# Side-chain replacements in a minibinder against a DUF3006 protein

The target is a DUF3006 domain-containing protein from Eubacteriales.

Target sequence, possibly a single domain of the protein: MSVSLVFVNNKIEFRYVSDQNKIFIFDLKNDKALPTYLLPAKSTELDKSTFIDICLNIRKQIDKGRHTLKQSKDTI

Starting minibinder: NKYIRETLEVVIRRELDENGNPYLGVQFTITPEIIDEDEDEDEKQIYRAFFRVPLTLEGLRYAIPIFPRMVQ

The predicted pose of the binder on its target:
Amino acid sequence: MSVSLVFVNNKIEFRYVSDQNKIFIFDLKNDKALPTYLLPAKSTELDKSTFIDICLNIRKQIDKGRHTLKQSKDTI
Amino acid sequence: NKYIRETLEVVIRRELDENGNPYLGVQFTITPEIIDEDEDEDEKQIYRAFFRVPLTLEGLRYAIPIFPRMVQ
């Protein structure tokens, strides 16, 4: 069984794919990809509330002008 | 923003994988319904979950208890 989760918030799309343990992030307003967010190693898949909480925290960093350029590939 | 309710859409289809093996494609979409808010679509939030469940007894037995965790 495979799982994909998508959360869209104010023109930012977050996409989780369980077998890659990453969150892909897309800026829909400017039609560009933002740096991916690497999840800590886990034995279980994300549930809805945990996924959304992570996405909202990333969104907060994006709003502060962080996690928007190649520099955040070092922090993913 | 003020929400009156959330809309849950469930789509279930029998599909074939790359090798022709049947699986159950299950998609949940949750969209908040905002009444009396501005028409600005940029404020909408959408959550979607998609599962590929092998159409075997073991696949189906494994998938059913997991679905609530992914939409709640």
């Amino acid at each position: 069984m495979s799982v994909s989760l998508v959360f869209v918030n104010n023109k930012i799309e977050f996409r989780y794919v369980s077998d890659q343990n990453k969150i892909f992030i897309f800026d829909l307003k400017n039609d560009k990809a933002l740096p991916t967010y690497l999840l800590p190693a886990k034995s279980t898949e994300l549930d809805k509330s945990t996924f959304i909480d992570i996405c909202l925290n990333i969104r907060k960093q994006i709003d502060k002008g962080r996690h928007t350029l190649k520099q955040s590939k070092d922090t993913i | 923003n003020k929400y009156i309710r959330e809309t849950l859409e469930v789509v279930i289809r029998r599909e074939l994988d790359e090798n022709g093996n049947p699986y159950l494609g299950v998609q949940f979409t949750i969209t908040p319904e905002i009444i009396d808010e501005d028409e600005d679509e940029d404020e909408k939030q959408i959550y979607r979950a998609f599962f590929r469940v092998p159409l075997t007894l073991e696949g189906l037995r494994y998938a059913i208890p997991i679905f609530p965790r992914m939409v709640q």

All structures and outcomes here come from a model's predictions, not from laboratory measurement.

## The binder's third strand and the loop before it

Step 1 makes two replacements in the starting design, R52Q and V71Y, and predicted affinity falls. Glutamine keeps the strand's backbone hydrogen bond to target S2 and adds a further bond to it. In the binder's helix, V71 grazes target K48, whereas tyrosine finds no lasting partner. Nearby, binder M70 leaves target L46 and binder R69 bonds to the backbone of target E45. Either replacement could be responsible, and neither is kept.

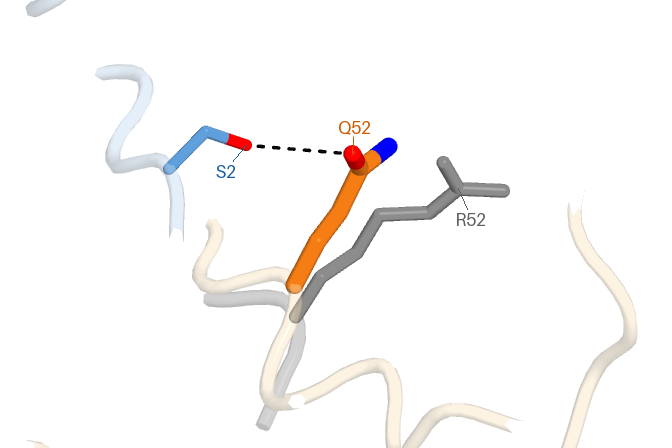
R52Q beside target S2, with the old side chain in gray, the new one in orange and the target in blue. In every panel, a dashed line is a polar contact in that particular model; only those that persist from model to model count as bonds in the text.

Step 2 combines Q45D with R52T, leaving predicted affinity about the same. Aspartate rests against target F7 as glutamine does, and also packs and hydrogen-bonds with target N9. At the other end of the strand, threonine loses the backbone bond to target S2. A gain at one end may offset a loss at the other. The starting design stays.

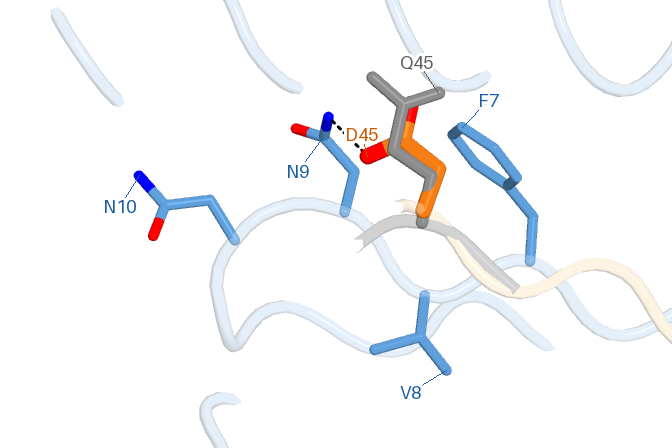
Q45D with target F7, V8, N9 and N10.

With R48L and F50H in step 3, predicted binding is far weaker. Binder R48 and F50 pair with target V6 and S4 through backbone hydrogen bonds, as neighboring strands do in a β-sheet. The new residues could in principle make the same bonds, but the model cannot place this variant reliably, so the contacts offer no explanation. Both replacements are dropped.

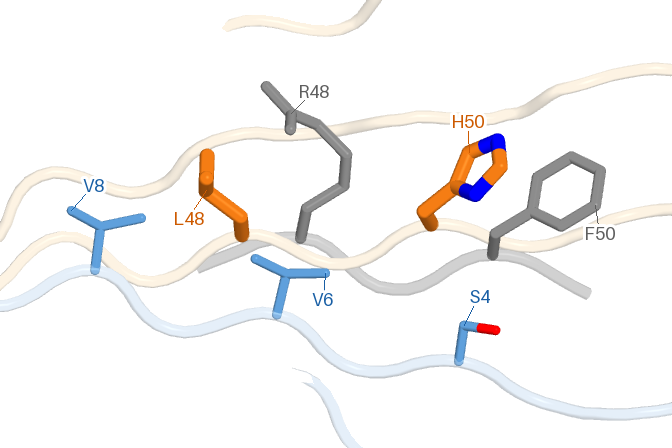
R48L and F50H with target S4, V6 and V8.

Step 4, E43T, has no appreciable effect on predicted affinity. The loop glutamate has a backbone hydrogen bond to target N10, while threonine makes no consistent contact. That bond apparently contributes little, and E43 remains.

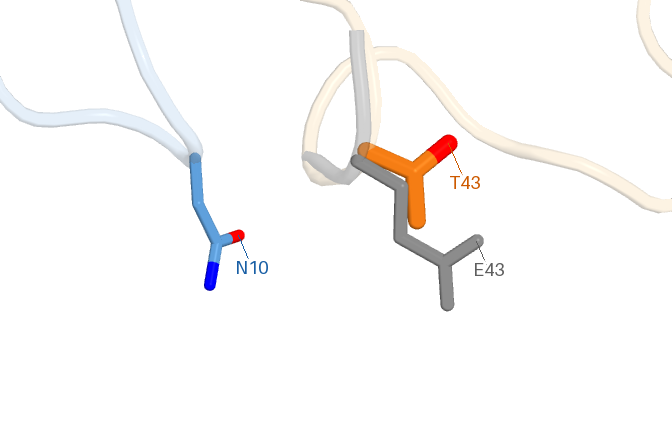
E43T near target N10.

## The helix and the strand pairing

Step 5 introduces D42Y and M70N, which together are expected to reduce affinity greatly. Binder D42 lies against target K11 and forms a salt bridge with it, while M70 in the helix covers target L46 and D47. The variant has no dependable bound structure. Losing the charge could hurt, as could exchanging a long nonpolar side chain for a short amide, but this step cannot separate the two. Neither is retained.

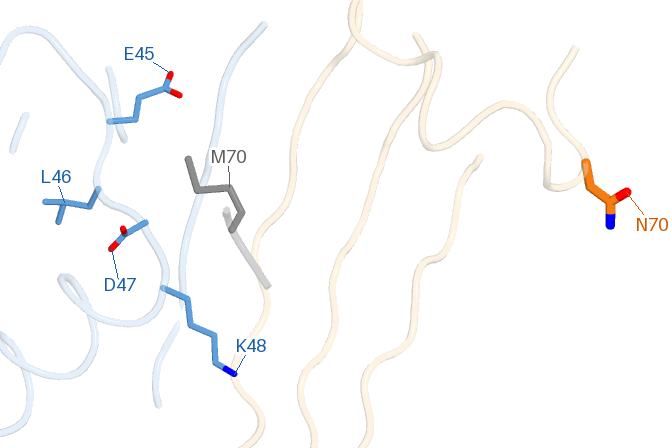
M70N with target E45, L46, D47 and K48, the variant overlaid on the earlier design's pose.

Predicted affinity holds about level in step 6, I46M. Methionine preserves the backbone pairing with target V8 and adds packing against that valine. Elsewhere, binder R69 gains a bond to the backbone of target E45, and binder Y62 slips off target M1. The exchange brings no net benefit, so the starting design is still the best so far.

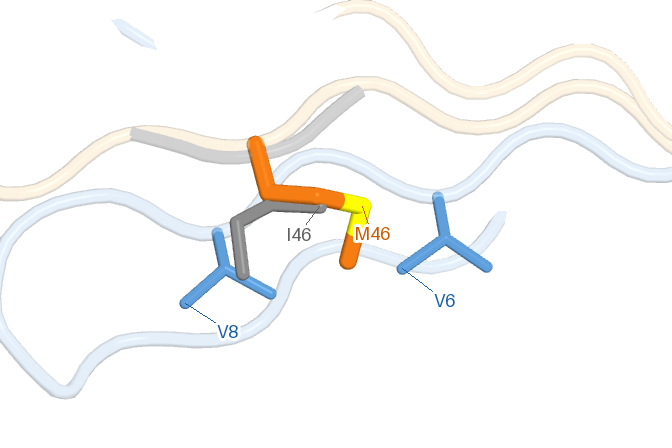
I46M opposite target V6 and V8.

In step 7, P54I, predicted affinity falls sharply. The proline sits at the far end of the third strand against target M1, and with isoleucine the binder's placement becomes uncertain. Isoleucine is also nonpolar, so the important feature may be proline's ring shape or its restraint on the backbone. P54 stays.

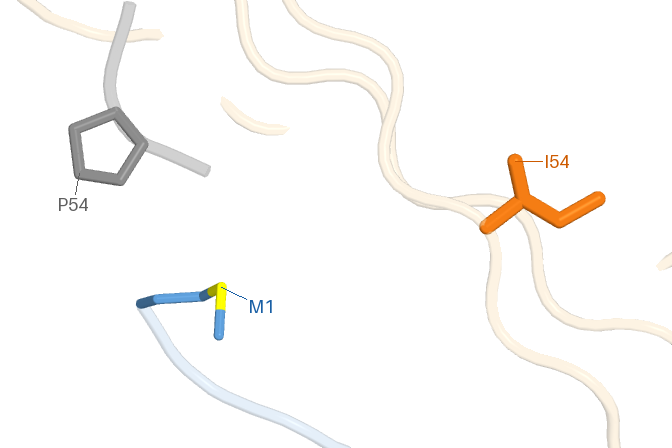
P54I near target M1, with the variant superimposed on the earlier design's pose.

Step 8 pairs I46W with F50T, and predicted binding is stronger. Tryptophan keeps the backbone bond to target V8 and spreads across target V6 and V8. Alternate residues of a strand point the same way, so these valines offer a nonpolar patch suited to a broad ring. Threonine maintains the backbone bond to target S4, and binder Q45 gains packing and a hydrogen bond with target N9. The tryptophan packing is a plausible cause, but neither replacement is tested alone. Both enter the best design so far.

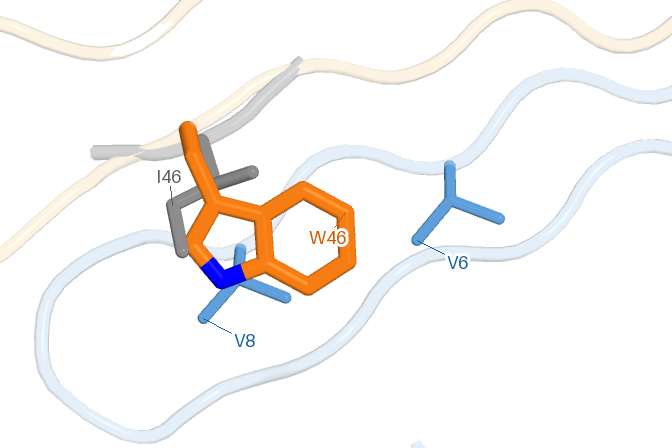
I46W with target V6 and V8.

Step 9 applies R52T alone to that design, and predicted affinity drops steeply. The backbone bond to target S2 survives this time. Binder M70 loses its packing against target L46, but that also happens in step 2 without a net penalty, so the contacts do not explain the drop. The accompanying Q45D in that step, or the different residues at binder positions 46 and 50, may account for the contrast. Arginine is retained.

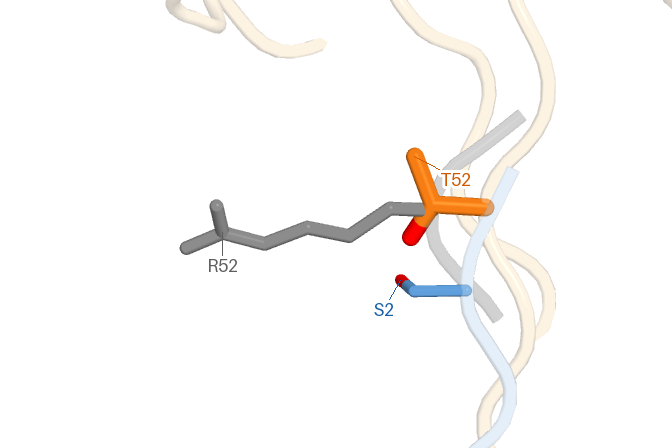
R52T beside target S2.

T50N and Y62E, made together in step 10, are expected to enhance affinity. Asparagine holds the same backbone bond to target S4 as threonine. In the helix, glutamate only brushes target M1, where tyrosine packs against it, and binder D42 loses its packing with target K11. These contacts do not explain the gain, which might reflect charge or the binder's own fold. Both replacements carry forward alongside W46.

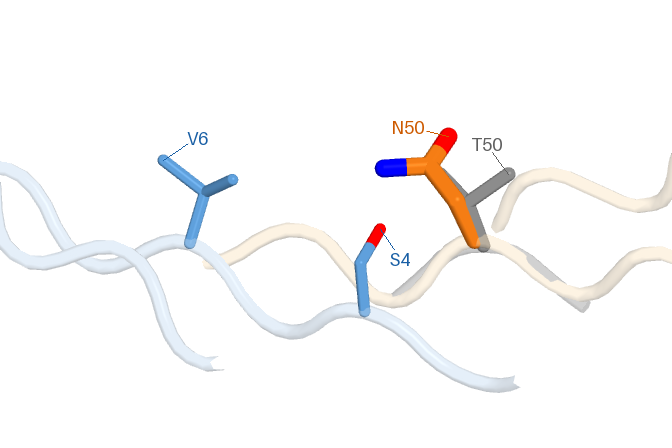
T50N with target S4 and V6.

## The edges and center of the interface

Step 11 tries V71T near the binder's C-terminus, with predicted binding essentially unchanged. Valine and threonine have similar shapes, and each only skims target K48. A hydroxyl seems to make little difference at such a marginal contact, and V71 stays.

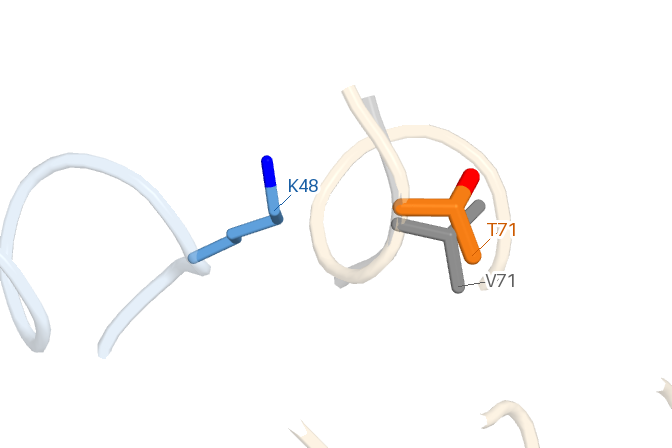
V71T next to target K48.

After E43D in step 12, predicted affinity is much as before. Glutamate lightly touches target N10 and K11, and the shorter aspartate just reaches N10. Together with step 4, this suggests that the target asks little of this loop side chain. The replacement is not adopted.

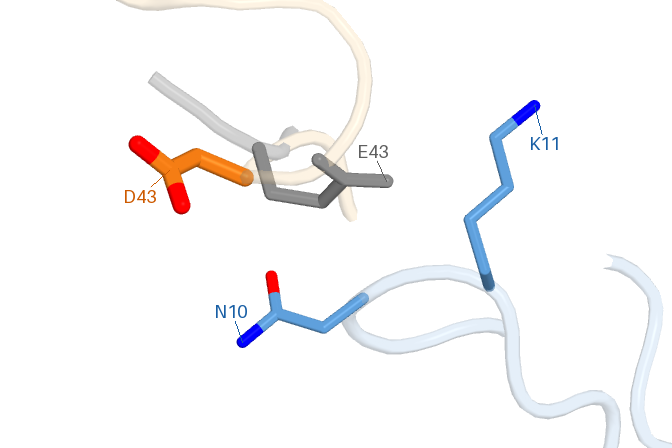
E43D with target N10 and K11.

Step 13 makes Y47I, and predicted binding becomes much weaker. From the third strand, the tyrosine nestles among L5 on the target's strand and K48, F51 and I52 on its helix. The isoleucine variant cannot be positioned with confidence. A smaller, β-branched side chain probably fails to span this site as an aromatic ring does, so being hydrophobic appears insufficient. Y47 is kept.

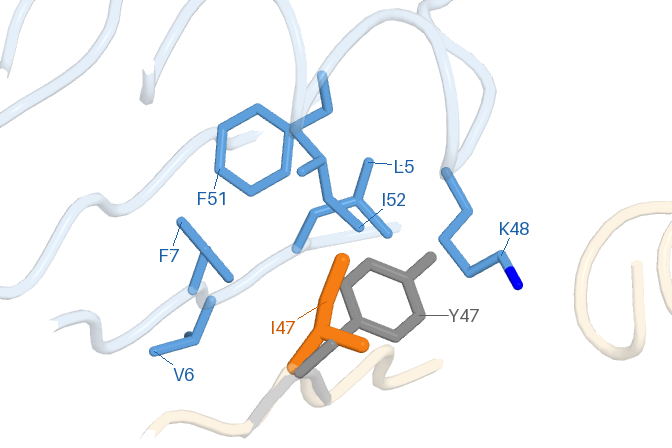
Y47I among target L5, V6, F7, K48, F51 and I52.

## Around the target's E45 loop and the neighboring strand

Step 14, M70R, is expected to reduce affinity substantially. In the best design so far, methionine fits against target L5, E45, L46 and D47. Arginine forms a salt bridge with target E45 and a hydrogen bond to the backbone of target L46, but retains packing only with E45. Binder N50 also gains a hydrogen bond to target S4. The new polar contacts seem unable to repay the lost packing, perhaps because charge is costly in a partly enclosed spot. Methionine stays.

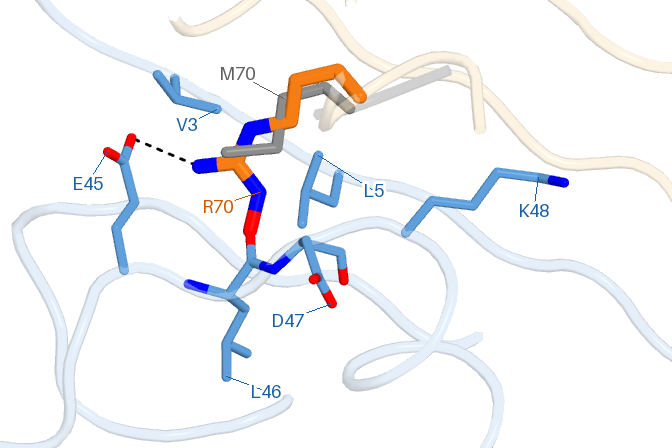
M70R with target V3, L5, E45, L46, D47 and K48.

Step 15 places P32E in the binder's second strand, and predicted affinity rises. Proline has no persistent contact with the target, whereas glutamate reaches target K48 to make a salt bridge. Other contacts shift too: binder D42 packs against target K11 and binder R69 against target D47. Meanwhile, binder R52 loses its backbone bond to target S2, and binder P54 and M70 lose packing with target M1 and L5, respectively. The new charge pair likely helps outweigh those losses, and E32 joins the best design so far.

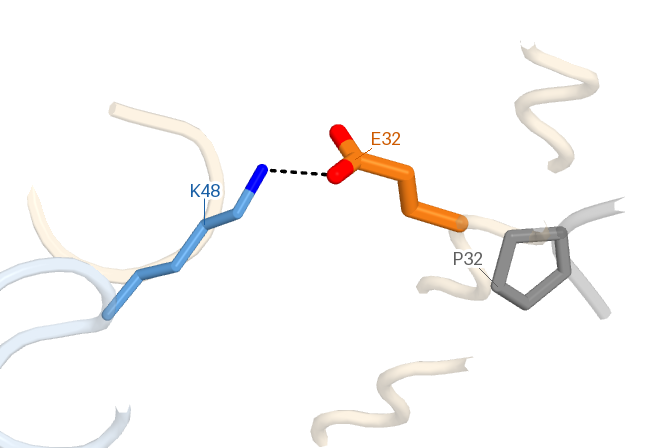
P32E and target K48, with the old binder overlaid on the new pose.

Step 16 tests Q45L, and predicted affinity falls a long way. Glutamine both leans on target F7 and hydrogen-bonds to target N9. Leucine's side chain cannot make that bond, and the model finds no convincing arrangement for the complex. Since aspartate is tolerated in the pair from step 2, this position seems to favor a polar group. Q45 remains.

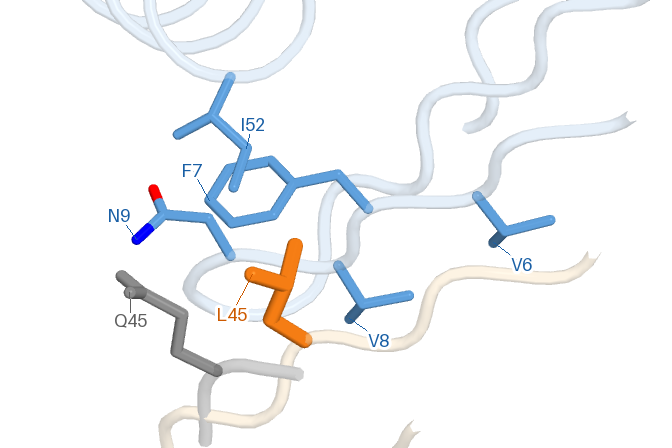
Q45L with target V6, F7, V8, N9 and I52, the variant set onto the earlier design's pose.

For E43T plus A49F in step 17, predicted binding is far weaker. Threonine gives up a faint contact with target N10. Alanine lies just within reach of target S4 and L5, and phenylalanine packs against L5. Binder Q45 and M70 gain some packing too, but the salt bridges from binder E32 to target K48 and from binder R69 to target E45 disappear, as does the backbone bond between binder K44 and target N10. E43T is neutral alone in step 4, albeit in an earlier design, so the likelier cause is the bulky ring displacing the binder. Both are discarded.

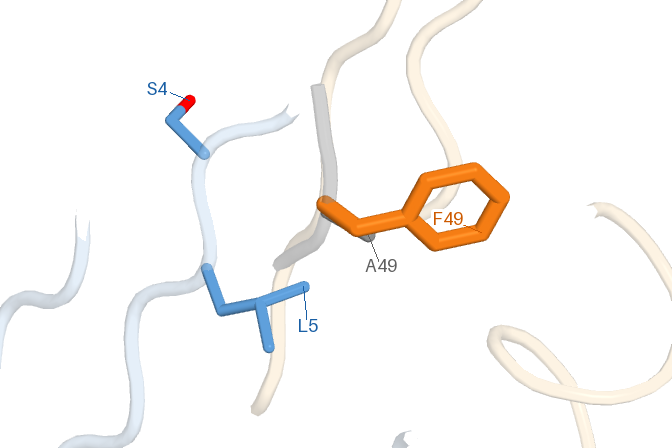
A49F facing target S4 and L5.

Step 18 introduces P65R in the helix and is expected to enhance affinity. Proline does not steadily engage the target, while arginine forms a salt bridge with target E45, and binder E62 settles against target M1. Removing a proline may also make the helix more regular. Arginine at binder position 70 reaches the same glutamate in step 14, but from position 65 it does so without displacing a side chain that packs on the target. R65 is kept.

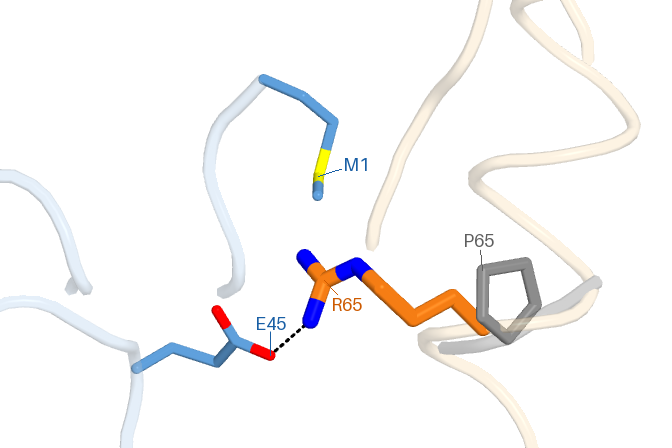
P65R with target M1 and E45.

## The whole interface

The best design overall is the one from step 18, carrying P32E, I46W, F50N, Y62E and P65R relative to the start. Its predicted binding is far stronger than the starting design's, and its interface is modelled with confidence.

Final sequence: NKYIRETLEVVIRRELDENGNPYLGVQFTITEEIIDEDEDEDEKQWYRANFRVPLTLEGLREAIRIFPRMVQ

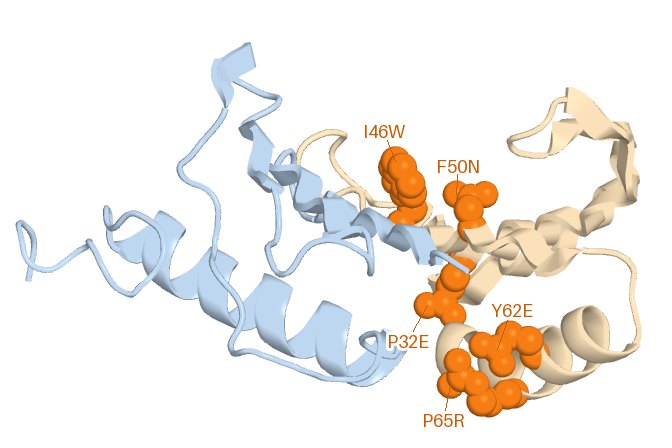
The final complex, with the target in pale blue, the binder in pale orange and side chains that differ from the start as orange spheres.

## What this target wants from a binder

The predictions favor a strand paired with the target's N-terminal segment, with binder K44, W46, R48 and N50 bonding through their backbones to target N10, V8, V6 and S4. Along it, they favor aromatic Y47 between the target's strand and helix, a polar residue at 45 beside target F7 and N9, and probably a small one at 49. Binder W46 covers target V6 and V8, and binder F51 meets target V3. The binder's W46, N50 and E62 each arrive with another replacement, so their individual value is uncertain.

From the binder's helix, the preferred packing is nonpolar, with I66 against target M1 and V3 and M70 against V3. Complementary charges surround it: binder E32 for target K48, and binder R65 and R69 for target E45. Binder position 43 tolerates threonine or aspartate, and 71 accepts threonine.

The predictions argue against isoleucine at binder position 47, leucine at 45, arginine at 70 and probably bulk at 49. They also advise caution in replacing binder R52 or P54, and disfavor the pairs R48L with F50H and D42Y with M70N. New salt bridges are favored where they come from otherwise idle positions and leave the central packing in place.